# Mutations in a minibinder for an ArnR1-like protein

The target is an ArnR1-like winged helix-turn-helix domain-containing protein from Sulfolobaceae.

Target sequence: MRRNTNPLRCEHVFKLLISLSSSPKAITELQLETRISPAAFYNTVIPSLKELELVEETYEQGKHNSVKRIIKITEKGRKLIETLMEIWSTAIIE

Starting binder sequence: SDADELRRRLDELARAAREGRGSKDELIRESRRLARRFKRSTGSIRERLDFLRRIARIVIILFRRQ

Every structure and binding outcome here comes from a model, and none has been measured.

## Along the target's last helix

With tyrosine in place of Lys39 and tryptophan in place of Arg48, does the binder attach to the target better than the starting design? No, it is predicted to attach less well. Lys39, on binder helix 2, hydrogen-bonds to the backbone of target Ile93 and lies against Ala91 and Glu94, while Arg48, on helix 3, grazes target Ala91. With both positive side chains made aromatic, the binder cannot be placed reliably, and neither mutation can be blamed alone.

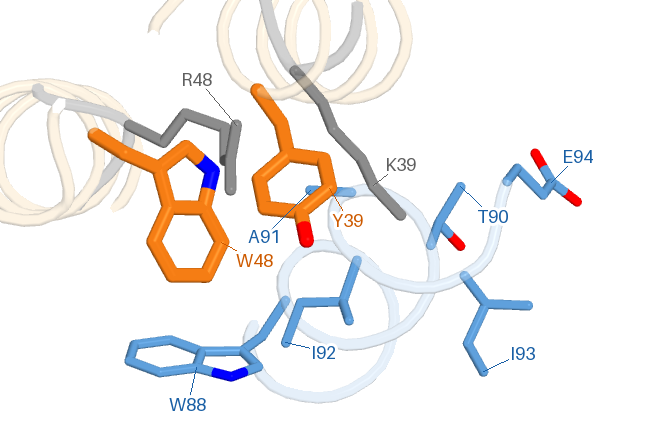
Tyrosine in place of Lys39 and tryptophan in place of Arg48 near target Ala91, Ile93 and Glu94, with old side chains gray, new ones orange and target residues blue. Only one of the repeated predictions is pictured each time, with dashes for its possible hydrogen bonds; the text goes by what most predictions agree on, which may be fewer bonds.

Is a variant with glutamate in place of Phe63 likely to gain or lose affinity? It is expected to lose affinity. Phe63, on binder helix 3, rests against target Lys76, Lys79 and Leu80. Glutamate might seem a match for those lysines, but the variant has no dependable bound structure. This patch probably offers more to a ring that covers its nonpolar surface.

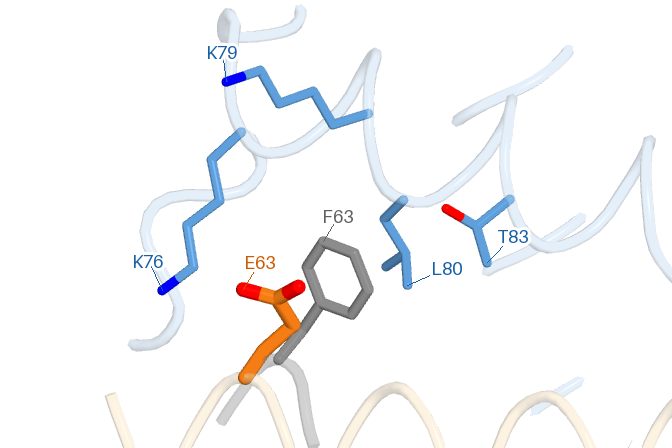
Glutamate in place of Phe63, with target Lys76, Lys79, Leu80 and Thr83.

Does lysine in place of Arg57 make the binder stickier? No, it is predicted to be about equally sticky. The helix 3 arginine touches target Cys10, whereas lysine keeps the charge but makes no lasting contact, suggesting that this touch matters little. The starting sequence remains the best design so far.

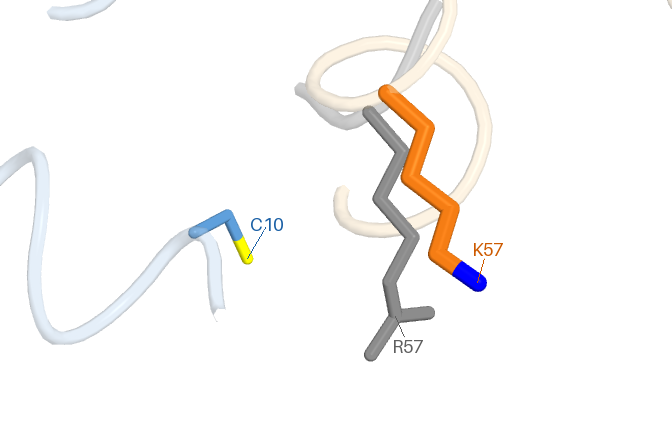
Lysine in place of Arg57, with target Cys10.

Does the variant with leucine in place of Ala35 retain less affinity than the best design so far? No, it is predicted to hold far more, and the mutation is carried forward. Alanine on binder helix 2 scarcely reaches target Ile87 and Ala91. Leucine settles against Thr90 and Ala91, plausibly filling a gap with nonpolar surface. Binder Arg32 also gains contact with target Ile87 and a hydrogen bond to Thr90, and binder Phe63 reaches target Thr83. Contacts from binder Lys39 to target Glu94 and binder Leu52 to target Ile92 are lost.

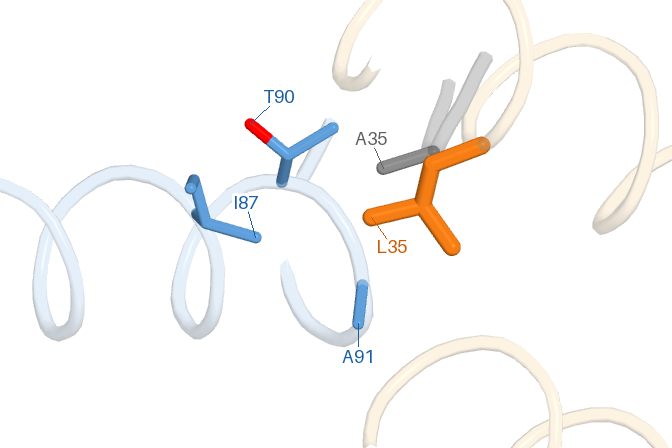
Leucine in place of Ala35, with target Ile87, Thr90 and Ala91.

If the binder carried asparagine in place of Lys39 and methionine in place of its Leu52, would binding get stronger? No, the prediction is that it would weaken. Methionine keeps leucine's contacts with target Trp88 and Ala91. Asparagine loses the hydrogen bonds that Lys39 now makes to the backbone of target Thr90 and Glu94. Its shorter reach is the likelier cause, though the mutations are not tested separately.

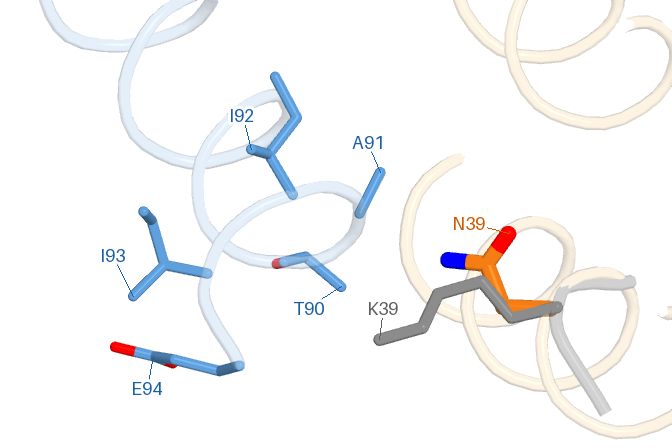
Asparagine in place of Lys39, with target Thr90 through Glu94.

## The Cys10 patch, the Thr90 region and their surroundings

Does histidine in place of Arg53, together with leucine in place of Ile60, weaken binding? Yes, in the model it does. Both sit on binder helix 3. Arg53 brushes target Cys10 and Glu11, and histidine brushes only Cys10. Ile60 fits against target Cys10 and Val13, while leucine meets Leu80 instead. Either the loss of charge near Glu11 or the altered branching at position 60 could be responsible.

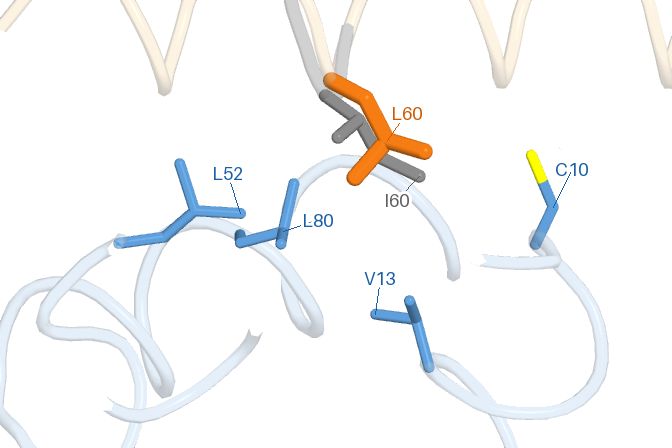
Leucine in place of Ile60, with target Cys10, Val13, Leu52 and Leu80.

With alanine in place of Arg32, does the binder attach better than before? No, it is predicted to attach far less well. From helix 2, Arg32 lies along target Ile87 and hydrogen-bonds to Thr90. Alanine has neither the long stem nor the polar tip, which may explain why no reliable complex emerges.

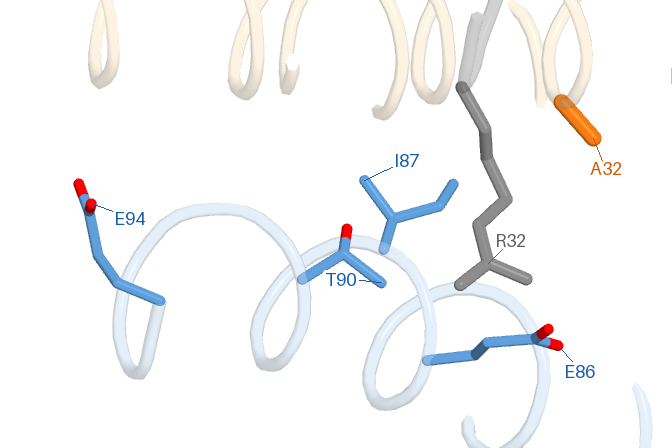
Alanine in place of Arg32, with target Glu86, Ile87, Thr90 and Glu94.

Is the binder likely to gain or lose affinity with tyrosine in place of Arg18? It is expected to lose a great deal. Arg18 sits on helix 1 and has no consistent contact with the target, yet the variant's position on the target becomes uncertain. The contacts do not explain this result.

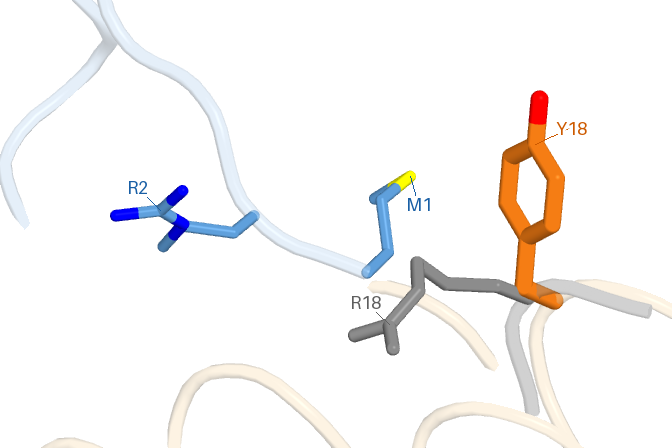
Tyrosine in place of Arg18, with target Met1 and Arg2.

Do arginine in place of Lys39 and leucine in place of Ala56 make the binder stickier? No, it is computed to be far less sticky. Arginine still hydrogen-bonds to the target backbone, at Thr90 and Ile93 instead of Thr90 and Glu94. On helix 3, leucine trades alanine's contact with target Cys10 for Phe14, Leu84 and Ile87. These contacts look reasonable and do not account for so large a loss, although leucine may crowd the interface.

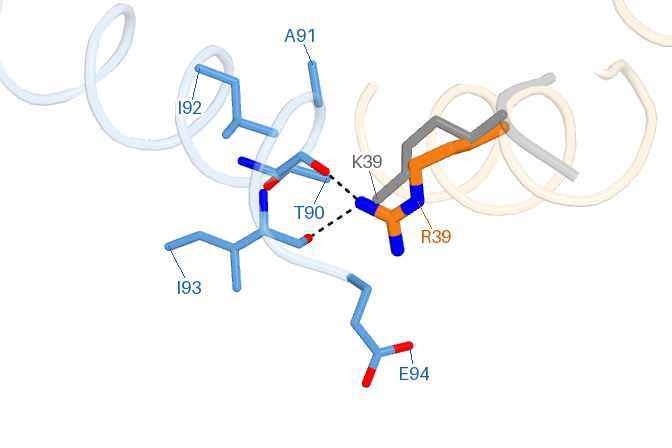
Arginine in place of Lys39, with target Thr90 through Glu94.

Does a binder with tryptophan in place of both Leu52 and Arg53 retain less affinity than the best design so far? No, its predicted affinity is about the same. Trp52 keeps the contacts with target Trp88 and Ala91 and adds Phe14, Leu84 and Ile87. Trp53 presses more closely on target Cys10 and Glu11 than arginine does. However, binder Ala56 loses target Cys10 and binder Phe63 loses target Thr83, so gains and losses may cancel. Neither tryptophan is kept.

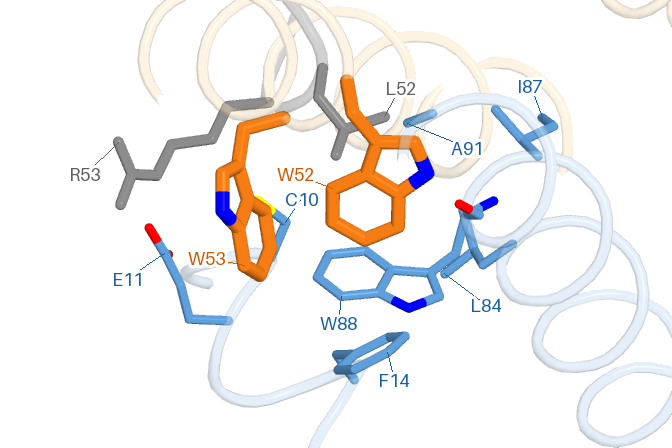
Tryptophan in place of binder Leu52 and Arg53, with target residues including Cys10, Glu11, Phe14 and Trp88.

If the binder carried methionine in place of Arg53, would its binding get stronger? No, it is predicted to weaken sharply. Arg53 only skims target Cys10 and Glu11, but with methionine there is no trustworthy bound arrangement. Lost attraction to Glu11 could contribute. Charge cannot be the whole explanation, since the double tryptophan variant also lacks it and holds its ground.

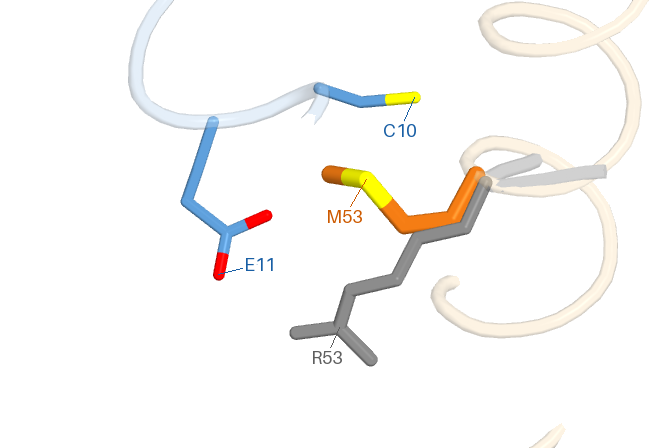
Methionine in place of Arg53, with target Cys10 and Glu11.

Does isoleucine in place of Lys39, with valine in place of Ile60, weaken binding? Yes, modelled binding is much weaker. Isoleucine touches target Ala91 and Glu94, but its side chain cannot make lysine's hydrogen bonds. The smaller valine gives up target Cys10 and Val13 for faint contact with target Leu52 and Leu80. Binder Leu35 also loses target Ala91, while binder Arg36 gains target Glu94. The cost may come from either end of the interface.

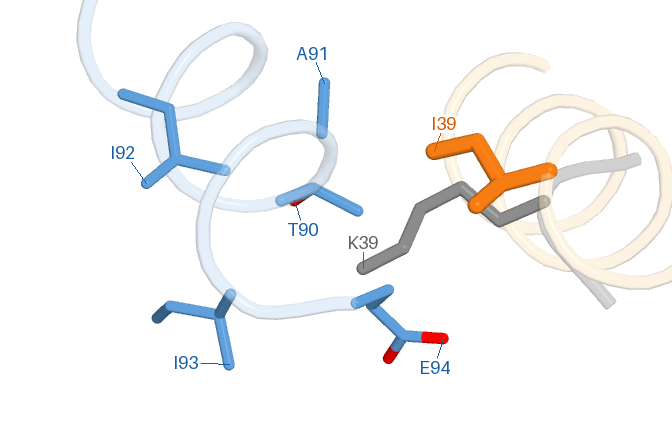
Isoleucine in place of Lys39, with target Thr90 through Glu94.

Given asparagine in place of Arg32 and isoleucine in place of Ala56, does the binder attach any better? No, it is expected to attach less well. Asparagine hardly reaches target Ile87 and Thr90, and arginine's hydrogen bond disappears. Isoleucine keeps alanine's contact with target Cys10 and adds Phe14 and Leu84. The result fits a need for length at position 32, though the effect of isoleucine alone is unknown.

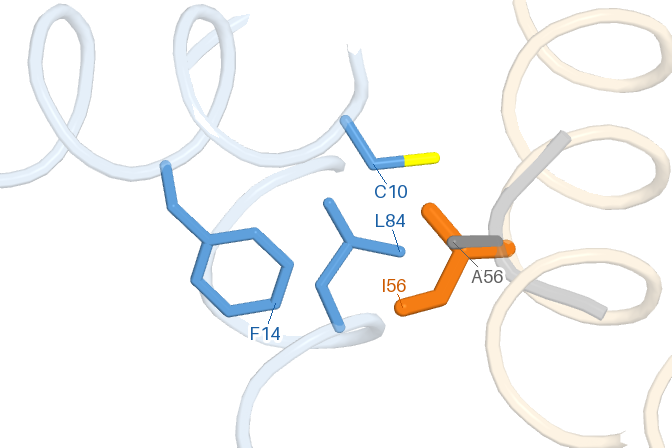
Isoleucine in place of Ala56, with target Cys10, Phe14 and Leu84.

## Binder helix 3 and the loop before it

Is a variant with asparagine in place of Arg57 and alanine in place of Arg64 likely to gain or lose affinity? It is predicted to gain affinity, and both mutations join Leu35 in the best design so far. Position 57 grazes target Cys10 before and after, and position 64 stays against target Leu52. Binder Phe63 loses its packing against target Lys76, so the contacts offer no clear reason for the gain. Removing two flexible, positively charged side chains may help, but neither mutation can take the credit alone.

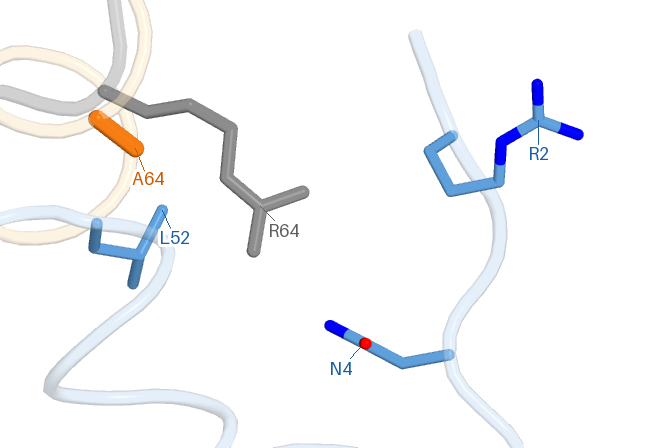
Alanine in place of Arg64, with target Arg2, Asn4 and Leu52.

Do serine in place of Thr42 and alanine in place of binder Leu52 make the binder stickier? Yes, it is modelled as stickier, and both are carried forward. Position 42 lies in a loop and has no regular target contact with either residue. Ala52 still meets target Trp88 but no longer Ala91, whose backbone now accepts a hydrogen bond from binder Arg48. Binder Lys39 gains packing against target Thr90 and shifts a backbone hydrogen bond from Ala91 to Ile93, while binder Arg32 and Arg36 lose their links to Thr90. The smaller residue at 52 may let the helices settle differently, though serine could also contribute.

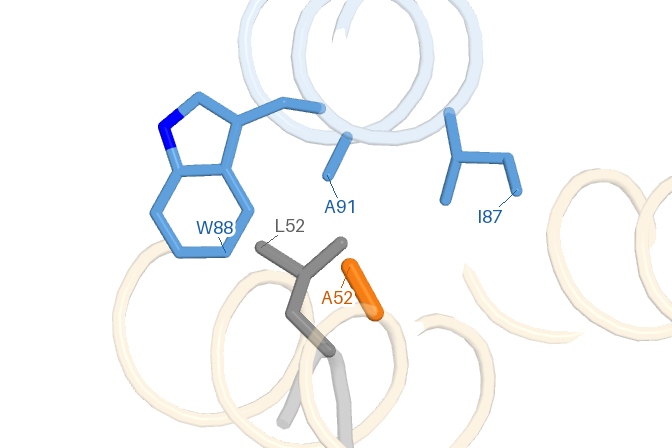
Alanine in place of binder Leu52, with target Ile87, Trp88 and Ala91.

Does the variant with leucine in place of Ile45 retain less affinity than the best design so far? No, it retains about the same computed affinity and is not adopted. Both side chains, early in binder helix 3, make only glancing contact with target Ala91 and Ile92, so their difference in shape probably matters little.

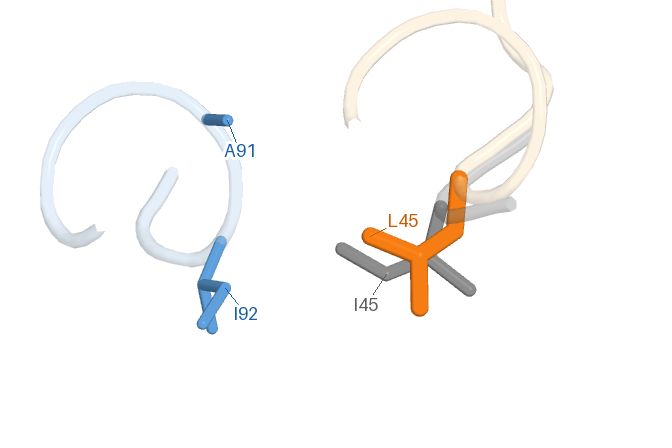
Leucine in place of Ile45, with target Ala91 and Ile92.

If the binder carried serine in place of Ala56 and glutamine in place of Asn57, would binding get stronger? No, it is predicted to stay about the same, and the pair is not kept. Serine exchanges contact with target Cys10 for a hydrogen bond to Trp88, which binder Arg53 now also touches. Glutamine loses asparagine's faint contact with Cys10. The new hydrogen bond may only repay the cost of taking a hydroxyl group out of water.

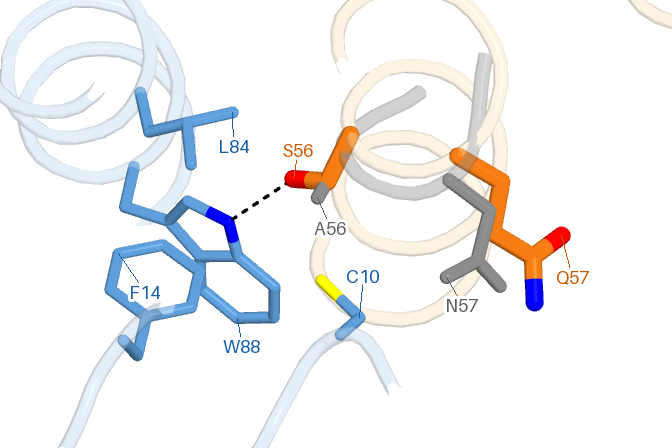
Serine in place of Ala56 and glutamine in place of Asn57, with target Cys10, Phe14, Leu84 and Trp88.

## The whole interface

Which design comes out best overall? It has leucine in place of Ala35, serine in place of Thr42, alanine in place of Leu52, asparagine in place of Arg57 and alanine in place of Arg64. Its predicted binding is far better than that of the starting design, and its interface is modelled with confidence.

Its sequence: SDADELRRRLDELARAAREGRGSKDELIRESRRLLRRFKRSSGSIRERLDFARRIANIVIILFARQ

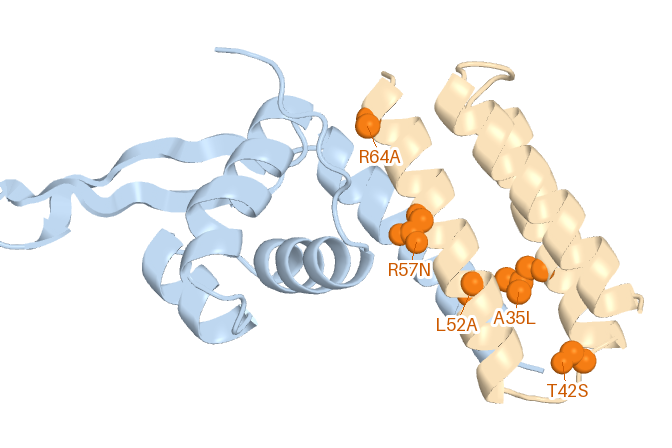
The final complex, with the target pale blue, the binder pale orange and side chains that differ from the start as orange spheres.

What does this target want from a binder? The predictions favor a nonpolar face along the target's last helix. Leucine at binder position 35, against target Thr90 and Ala91, is the one large gain traced to a single mutation. Binder Ile28, Leu49, Ile55 and Val59, none of them varied, cover target Thr83, Leu84, Ile87 and Trp88. Binder Phe63 supplies a ring against target Lys79 and Leu80, and binder Ile60 reaches across to target Cys10 and Val13.

The predictions also favor long, positive side chains on helix 2. In the final design, Arg32 forms a salt bridge with target Glu86, and Lys39 hydrogen-bonds to the backbone of target Thr90 and Ile93. Every variant replacing Lys39 or Ile60 fares worse, although each carries a second mutation. Small residues suffice at binder positions 52, 56 and 64, and position 57 needs no charge.

The changes to avoid, on these predictions, are shortening Arg32, putting glutamate at 63, and swapping Arg18 for tyrosine or Arg53 for methionine, however minor their contacts look. Extra bulk at 52 or 56 adds contacts, but no variant carrying it improves predicted binding.